Client: My target is a bacterial DUF5615 domain-containing protein: MKLLFDENISYRVAKKLEPVTECLHVSRSGLKMPAKDAQIWNFAKKNNYIIVTFDEDFEDMSNLYGFPPKVILLRFGNSSTQELVEKLTFKLPEIKQFYDSEVYGLLEMF

My starting design is an antibody Fv: VH: QVQLVQSGAEVKKPGASVKVSCKASGYTSTRYEMHWVRQAPGQGLEWMGYIDPYDGSTKYNEKFKGKATMTSDTSASTAYMELSSLRSDDTAVYYCARTKRRGRRFPYWGQGTTVTVSS VL: DIVMTQSPSTLSASVGDRVTITCKASQSIKDLLAWYQQKPGKAPKLLISDGEDLESGVPSRFSGSGSGTEFTLTISSLQPDDFATYFCQQLKESPLTFGQGTKLEIK

Structure prediction before any mutation:
């Protein structure tokens, strides 16, 4: 299970989560920044990442193209880096269930 | 890549209204917030509010409620801000600023629209 | 409204200097702070987000630090292109207020 954090999430979130889950921030992916949504989508698909984002454009892409890749859409509101790390760490069991699902390609987290 | 192009400078008399446009081009997603920021001559930046063009929802700084009206035309990729009942202290540069996606950062700014209110 | 207070209001410095600009919030804004550079007649340019995150294409001589109520922007070795006005902005709650600005001038 590998998480790819979109650029609207601080790279420090990915860095602080590295000890507890395999993850990468899109700025460290090798893609030319700023990356297009389609490039992020295709990168995640090819490398078996789940996209983690605040951006509802990836929800639209998930509805249009299906999965892979799977998408986690964050709806936490204005969270600090530390608050995001804590919330994501707490929800890792739910994310693991989502990863294992053969039915769902989109998870909304509140 | 993303460019925000605003309408040209305006000179108005007190009591008139003005409508400033902000057209997005380039890699424009359909899900973003368009924010408006003003800068009076020689002054700092002041956040006015935003519109979400997807559903038309708005949030205004209370200082500008009744002064500013924010609208959008998603088919034209254009946001608008109308200022009513203009006074001389409405003289400023008005910027549109956009998040890349839904978010809390303004990486994209228009060039600014100068509105001058003088009798 | 959260008041953002920048210091100093004006800073004179020479090319090669290390400079620090401070922004204080009237209440905790966690790390939800951005820094902008503005040159005369131009729109602001985003430098730093979330207190410390350097935006793509911004030179590494720029750095941000802080959390809670006190934040700093540091330029480790001033270049001629860095003479501008700098603004902080809090993004914790509406209205999304800016600091009053710090003008960085050539000595």
């Amino acid at each position: 299970m590998k998480l790819l954090f979109d650029e609207n999430i601080s790279y420090r979130v990915a860095k602080k989560l590295e000890p507890v889950t395999e993850c990468l921030h899109v700025s460290r992916s090798g893609l030319k920044m700023p990356a297009k949504d389609a490039q992020i989508w295709n990168f995640a698909k090819k490398n078996n990442y789940i996209i983690v984002t605040f951006d509802e454009d990836f929800e639209d892409m998930s509805n249009l193209y299906g999965f892979p890749p799977k998408v986690i859409l964050l709806r936490f509101g204005n969270s600090s880096t530390q608050e995001l790390v804590e919330k994501l760490t707490f929800k890792l069991p739910e994310i693991k269930q989502f990863y294992d699902s053969e039915v769902y390609g989109l998870l909304e987290m509140f | 890549q993303v460019q925000l192009v605003q309408s040209g400078a305006e000179v108005k008399k007190p009591g008139a209204s003005v409508k400033v446009s902000c057209k997005a081009s380039g890699y424009t997603s359909t899900r973003y917030e368009m924010h408006w920021v003003r800068q009076a001559p020689g002054q700092g930046l002041e956040w006015m509010g935003y519109i979400d063009p997807y559903d038309g929802s708005t949030k205004y700084n209370e200082k500008f409620k009744g002064k500013a009206t924010m609208t959008s035309d998603t088919s034209a990729s254009t946001a608008y801000m109308e200022l009513s009942s203009l006074r001389s202290d409405d003289t400023a540069v008005y910027y549109c600023a956009r998040t890349k996606r839904r978010g809390r950062r303004f990486p994209y700014w228009g060039q600014g629209t100068t509105v001058t209110v003088s009798s | 409204d959260i008041v953002m207070t920048q210091s100093p209001s004006t800073l004179s410095a020479s090319v090669g200097d290390r400079v620090t600009i401070t922004c204080k919030a009237s209440q905790s804004i966690k790390d939800l702070l951005a820094w902008y550079q503005q040159k005369p007649g131009k729109a602001p340019k985003l430098l730093i987000s979330d207190g410390e995150d350097l935006e793509s294409g911004v030179p590494s001589r720029f750095s941000g630090s802080g959390s809670g109520t006190e934040f700093t922007l540091t330029i480790s070795s001033l270049q001629p292109d860095d003479f501008a006005t700098y603004f902080c902005q809090q993004l914790k709650e509406s209205p999304l207020t800016f600091g009053q600005g710090t003008k960085l001038e050539i000595k």

How does it sit on the target?

Consultant: It has no reliable predicted placement, so I can't assign it any contacts. Every structure and outcome here comes from computer prediction, with nothing measured at the bench. Numbering runs sequentially along each chain, and binder residues are marked VH or VL.

Client: Would VL D31R, in CDR-L1, count as an affinity-maturing change?

Consultant: No, it erodes predicted affinity. The charge goes from negative to positive, but the Fv still has no settled position, so contacts can't explain the loss. The starting design remains our baseline.

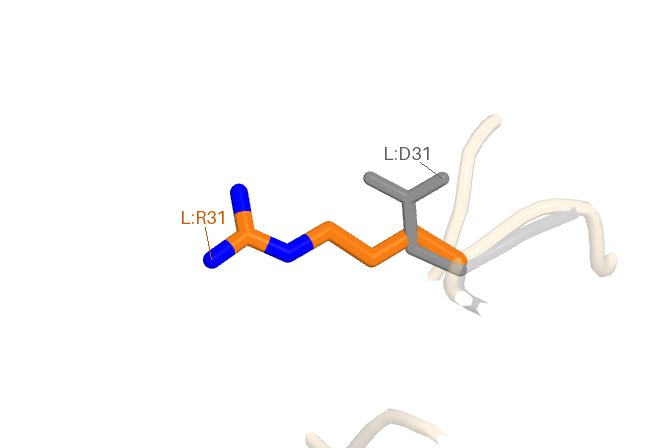
VL D31R, with the old side chain gray and the new one orange; target residues, blue in close-ups, are too distant to appear here. In every panel, a dashed line is a polar contact in that particular model; a bond that most other predictions lack is treated as absent in the text.

Client: Does VL D31K/D53N, which removes an acid from both CDR-L1 and CDR-L2, retain, exceed or fall short of the baseline's binding?

Consultant: It is predicted to fall short, and its placement is also uncertain. Both candidates with a positive VL residue 31 lose ground, which may favor the acid there, though VL D53N could contribute. Both aspartates stay.

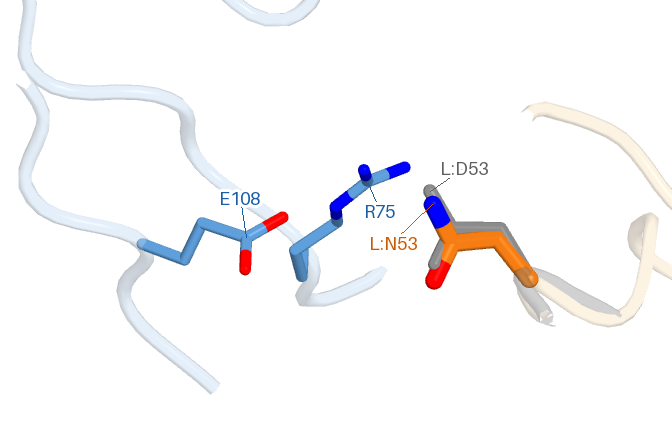
VL D53N, with the old binder overlaid on the new pose, beside target R75 and E108.

Client: Does VH R31Y in CDR-H1, with VL L91Q in CDR-L3, improve complementarity?

Consultant: Yes, modelled binding improves greatly, and this becomes the baseline. The Fv now has a defined pose. VH Y31 lies against target E56, D57 and D60 and hydrogen bonds to D60, while VL Q91 bonds through its backbone to target N78. Tyrosine plausibly suits this acidic helix by offering a broad ring and a hydroxyl donor, but the changes come together, so neither gets sole credit.

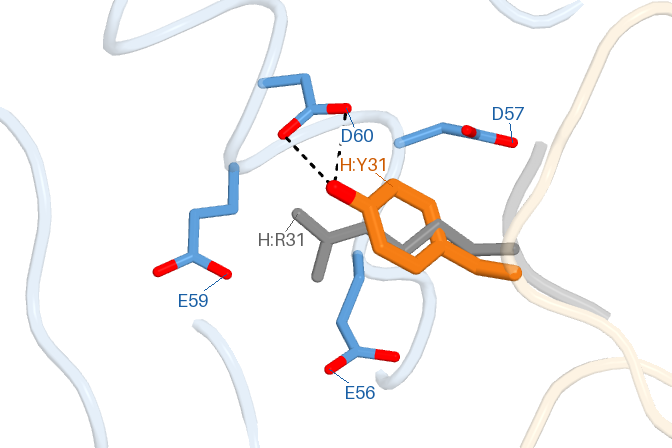
VH R31Y beside target E56, D57, E59 and D60.

Client: In that pose, VH R104 in CDR-H3 hydrogen bonds to target N78 and the backbone of S79. VL K30 in CDR-L1 rests against target S80 and E83, forming a salt bridge with E83. Is VH R104N with VL K30S favorable?

Consultant: No, it is strongly unfavorable in the prediction, and the pose becomes uncertain. Two long, positive side chains become short and neutral, probably sacrificing reach and charge pairing. The baseline keeps both.

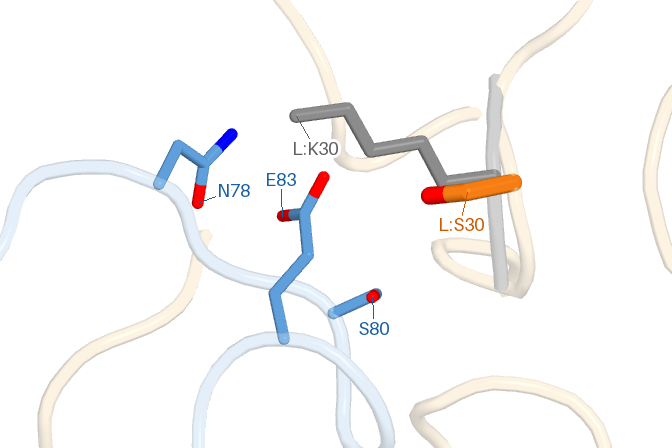
VL K30S, overlaid on the earlier pose, with target N78, S80 and E83.

Client: VH F106 in CDR-H3 has no consistent contact with the target. Would I regret ordering VH F106R?

Consultant: No, it improves predicted binding and is carried forward. The arginine only grazes target E7. Elsewhere, VH R102 now meets target F54 and VH R104 meets target S10, while VH R105 loses a hydrogen bond to target N8. Positive charge near E7 may help, as may the rearranged loop contacts.

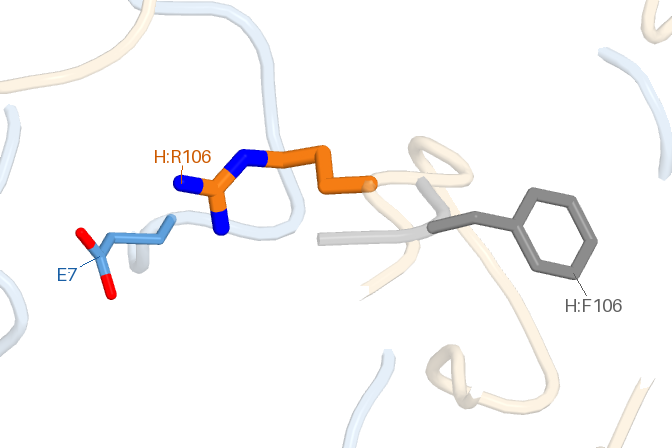
VH F106R beside target E7.

Client: VH K100 in CDR-H3 lies against target D55 and forms a salt bridge with it, and VL L32 in CDR-L1 touches target N78. Does VH K100L with VL L32Q undermine what the baseline does well?

Consultant: Yes, it undermines computed binding, so neither is kept. VH L100 packs against target N8 and D55, and VL Q32 hydrogen bonds to target N78. VH R102 also reaches target R75, and VH R106 bonds to target N8. These gains may fail to repay trading a salt bridge for a hydrophobic group beside an acid.

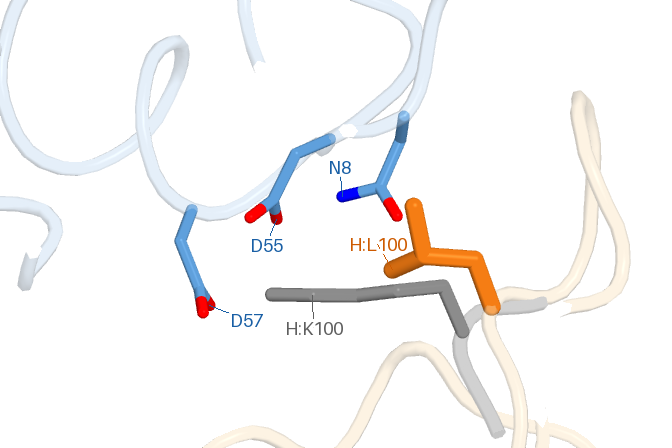
VH K100L with target N8, D55 and D57.

Client: Neither VH T30 in CDR-H1 nor VH P107 in CDR-H3 keeps a hold on the target. Would VH T30K/P107Q mature affinity?

Consultant: Yes, predicted affinity rises, and both join the baseline. VH K30 just brushes target D60, and VH Q107 makes no lasting contact. Meanwhile VH R104 and the VL Q91 backbone bond to target N78, and VH R105 settles against target N8, although the contacts of VH R102 with target F54 and VH R104 with target S10 disappear. The benefit may be indirect, through added charge near the acidic helix or a loop freed from proline's constraint.

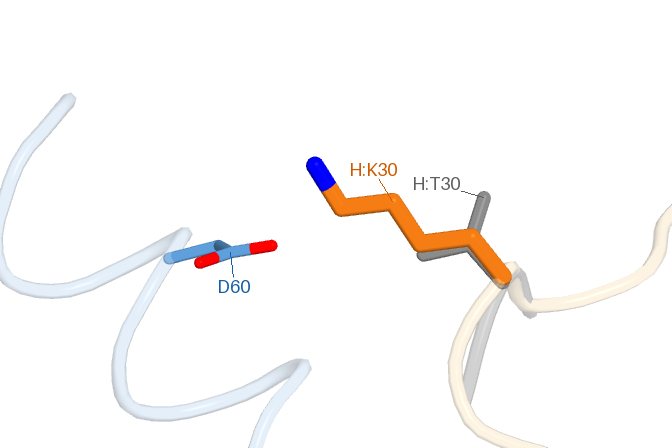
VH T30K beside target D60.

Client: VH S29 in CDR-H1 hydrogen bonds to target D57, and VH R105 lies against target N8 and S10. Does VH S29T/R105K match, exceed or fall short of the baseline?

Consultant: It falls far short in predicted binding and is dropped. VH T29 loses the bond, and VH K105 bonds to the backbone of target E7, while VH R106 loses the packing and salt bridge it has with E7 in the baseline. VL K30 and L32 gain contacts with target N78, apparently too little to compensate. Even conservative changes alter shape: threonine adds a branch, and lysine lacks arginine's flat tip.

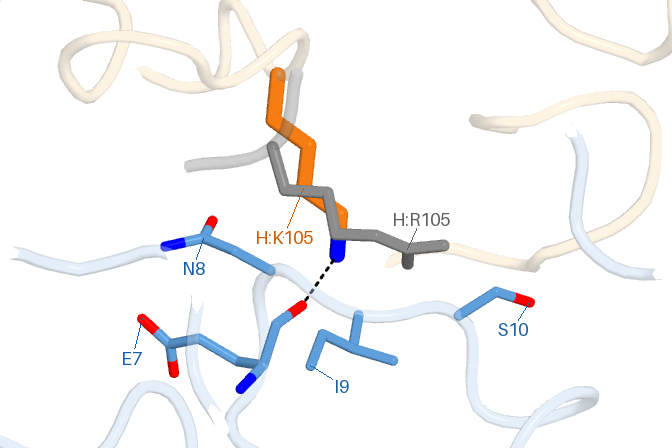
VH R105K with target E7, N8, I9 and S10.

Client: VH Y31 covers target E56, D57 and D60, bonding to D60. VH R106 contacts target E7 and P34, with a salt bridge to E7 and a hydrogen bond to the A35 backbone. Does VH Y31Q/R106G improve the fit?

Consultant: No, modelled binding worsens sharply, and the baseline stands. VH Q31 still touches target E56 and D57 but loses D60, and VH G106 holds nothing. VH K100 gains a salt bridge to target E7 while losing its bridge to D57 and its packing against D55. Stripping contacts from two patches at once probably explains the size of the loss.

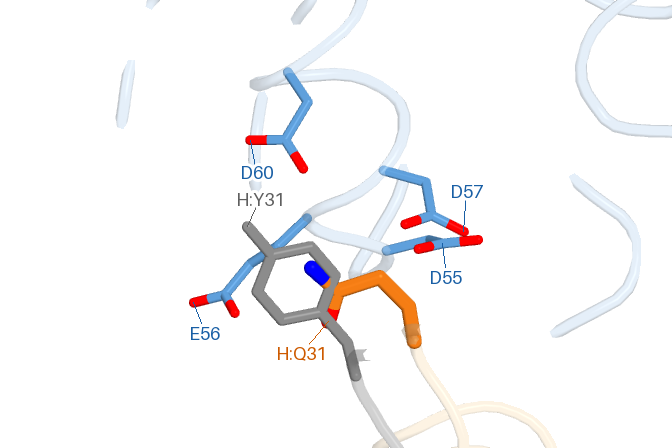
VH Y31Q with target D55, E56, D57 and D60.

Client: Take that same tyrosine, and VL Q91, whose backbone bonds to target N78. Is VH Y31W with VL Q91M favorable?

Consultant: No, it is predicted to be unfavorable and is set aside. VH W31 touches the same three acids and still bonds to target D60, and VL M91 keeps the backbone bond. The contacts don't explain the decline, and either change could be responsible.

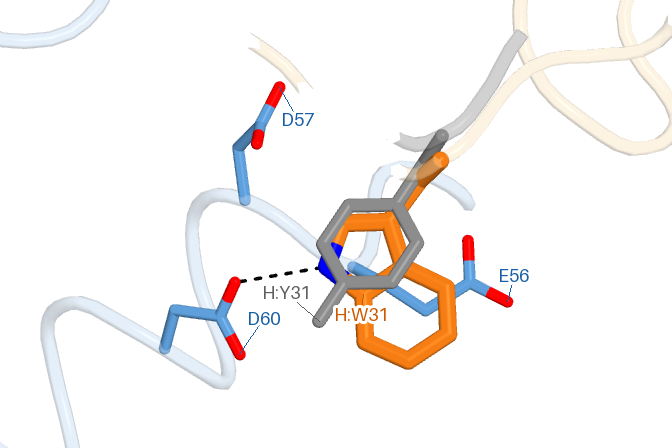
VH Y31W with target E56, D57 and D60.

Client: VL Q91 and K92 both bond to target N78 through their backbones. Would I regret ordering VL Q91H/K92T?

Consultant: Not really; expected binding is about the same, so the baseline stays. Both backbone bonds persist, which is probably why these side chains can vary. Elsewhere, VH K30 gains a salt bridge with target D60, and VH R104 loses its bond to target N78.

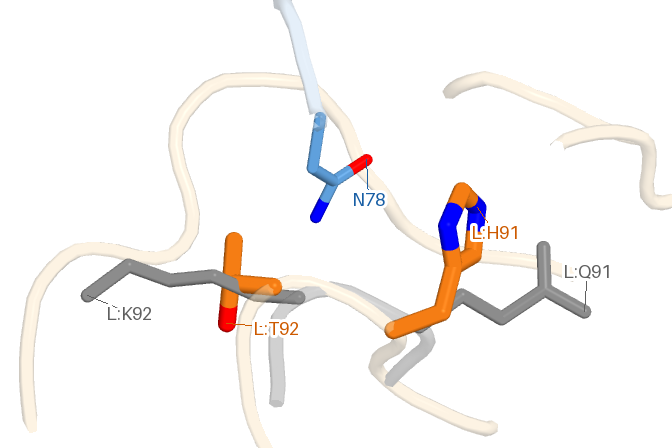
VL Q91H/K92T beside target N78.

Client: VH R104 hydrogen bonds to target N78, while VL L32 only skims target N78, S79 and S80. Does VH R104Y with VL L32V undermine the baseline?

Consultant: Yes, predicted binding weakens, and neither is adopted. VH Y104 has no stable contact, although VL V32 packs against target S80, VH K100 against target N8 and VH R102 against target F54. Both candidates that replace VH R104 fare worse, suggesting its charge or reach matters, but each carries a second change.

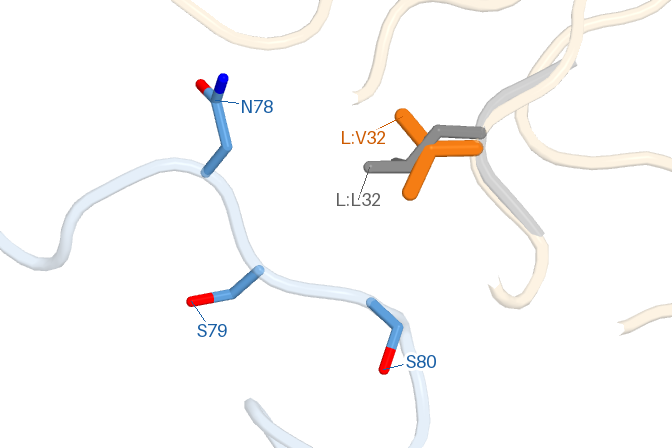
VL L32V with target N78, S79 and S80.

Client: VH G103 in CDR-H3 lightly touches target N8, and VH R106 engages target E7, P34 and A35. Would VH G103S/R106L mature affinity?

Consultant: No, computed affinity drops steeply, so the baseline is unchanged. Neither new residue holds the target. VH K100 loses its bridge to target D57, VH R104 its bond to target N78, and VH R105 its packing against target N8. In return, VH K30 pairs with target D60 and VH K100 meets N8. Leucine can't replace arginine's polar bonds, and serine may restrict a loop that needs glycine's flexibility.

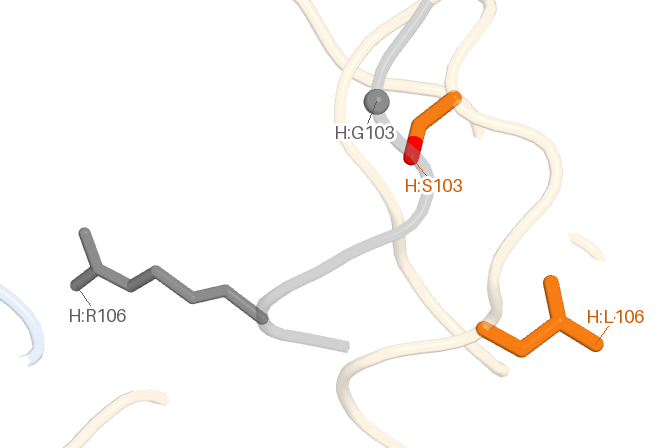
VH G103S/R106L, with the old binder overlaid on the new pose and no target residue near enough to draw.

Client: VH R105 rests against target N8 and S10. Does VH R105Y alone retain, exceed or fall short of the baseline's binding?

Consultant: It is predicted to fall far short, with no dependable pose, so arginine stays. This single change isolates the position. Since the lysine candidate also fares badly, I infer that the site prefers arginine's shape as well as its charge.

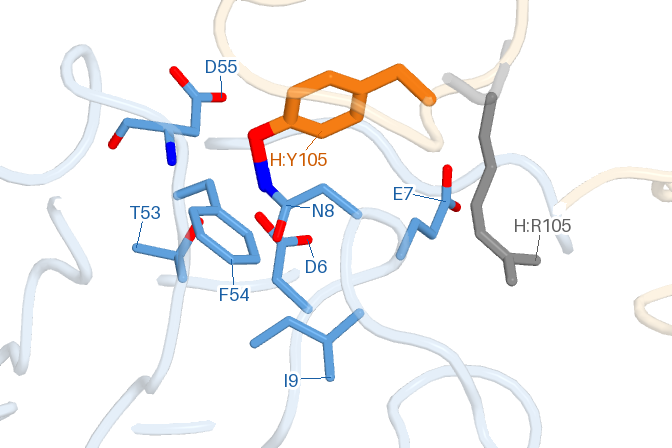
VH R105Y with nearby target residues, including E7, N8, F54 and D55.

Client: VH R101 in CDR-H3 forms a salt bridge with target E56. Does VH R101E improve complementarity?

Consultant: No, predicted binding is much worse, and the placement becomes unreliable. Glutamate would face another acid, probably turning attraction into repulsion. The change is not kept.

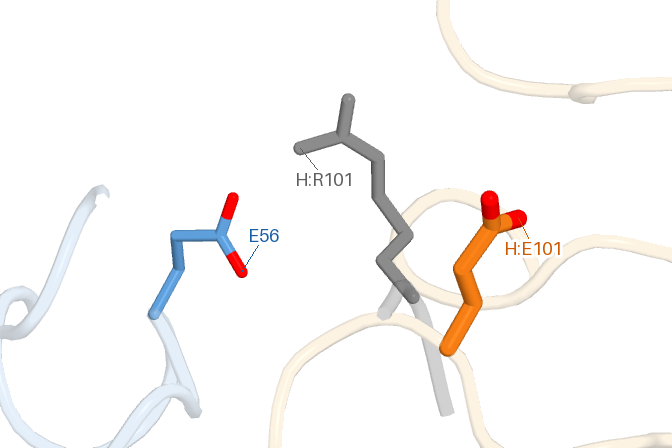
VH R101E, overlaid on the earlier pose, beside target E56.

Client: Which candidate ranks highest overall?

Consultant: The one carrying VH T30K/R31Y/F106R/P107Q and VL L91Q. Its predicted binding is far better than the start's, and its interface is confidently modelled: VH: QVQLVQSGAEVKKPGASVKVSCKASGYTSKYYEMHWVRQAPGQGLEWMGYIDPYDGSTKYNEKFKGKATMTSDTSASTAYMELSSLRSDDTAVYYCARTKRRGRRRQYWGQGTTVTVSS VL: DIVMTQSPSTLSASVGDRVTITCKASQSIKDLLAWYQQKPGKAPKLLISDGEDLESGVPSRFSGSGSGTEFTLTISSLQPDDFATYFCQQQKESPLTFGQGTKLEIK

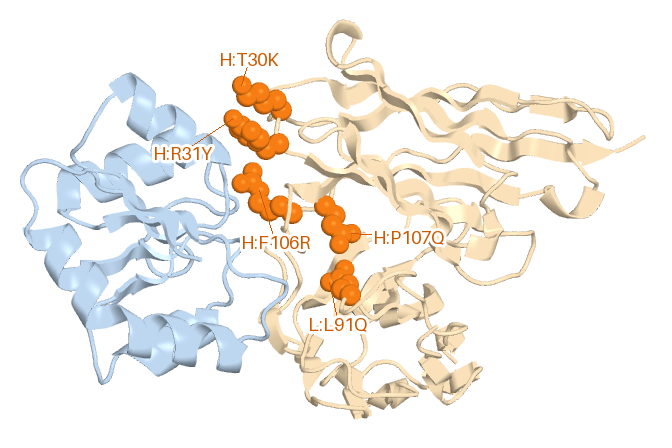
The final complex, with the target pale blue, the binder pale orange and side chains that differ from the start as orange spheres.

Client: So what does this target want from a binder?

Consultant: The predictions favor a positive CDR-H3 facing the target's acids: VH K100 at D55 and D57, VH R101 at E56, and VH R106 at E7. They also favor arginine at VH 105, against target N8 and S10, and at VH 104, by target N78. Single changes support VH R101, R105 and R106 most directly. In CDR-H1, they favor the small hydroxyl of VH S29 and the ring of VH Y31 along the acidic helix.

VL needs mixed charges. VL K30 pairs with target E83, whereas VL D31 and D53 pair with target R12 and hydrogen bond to T81 and S10, respectively. VL 91 and 92 hold target N78 through their backbones and tolerate some variation.

The predictions argue against reversing or removing the paired charges, or replacing the contacting CDR-H3 arginines with hydrophobic or short side chains. Keep long, positive side chains facing the target's acids, and aspartates facing its R12.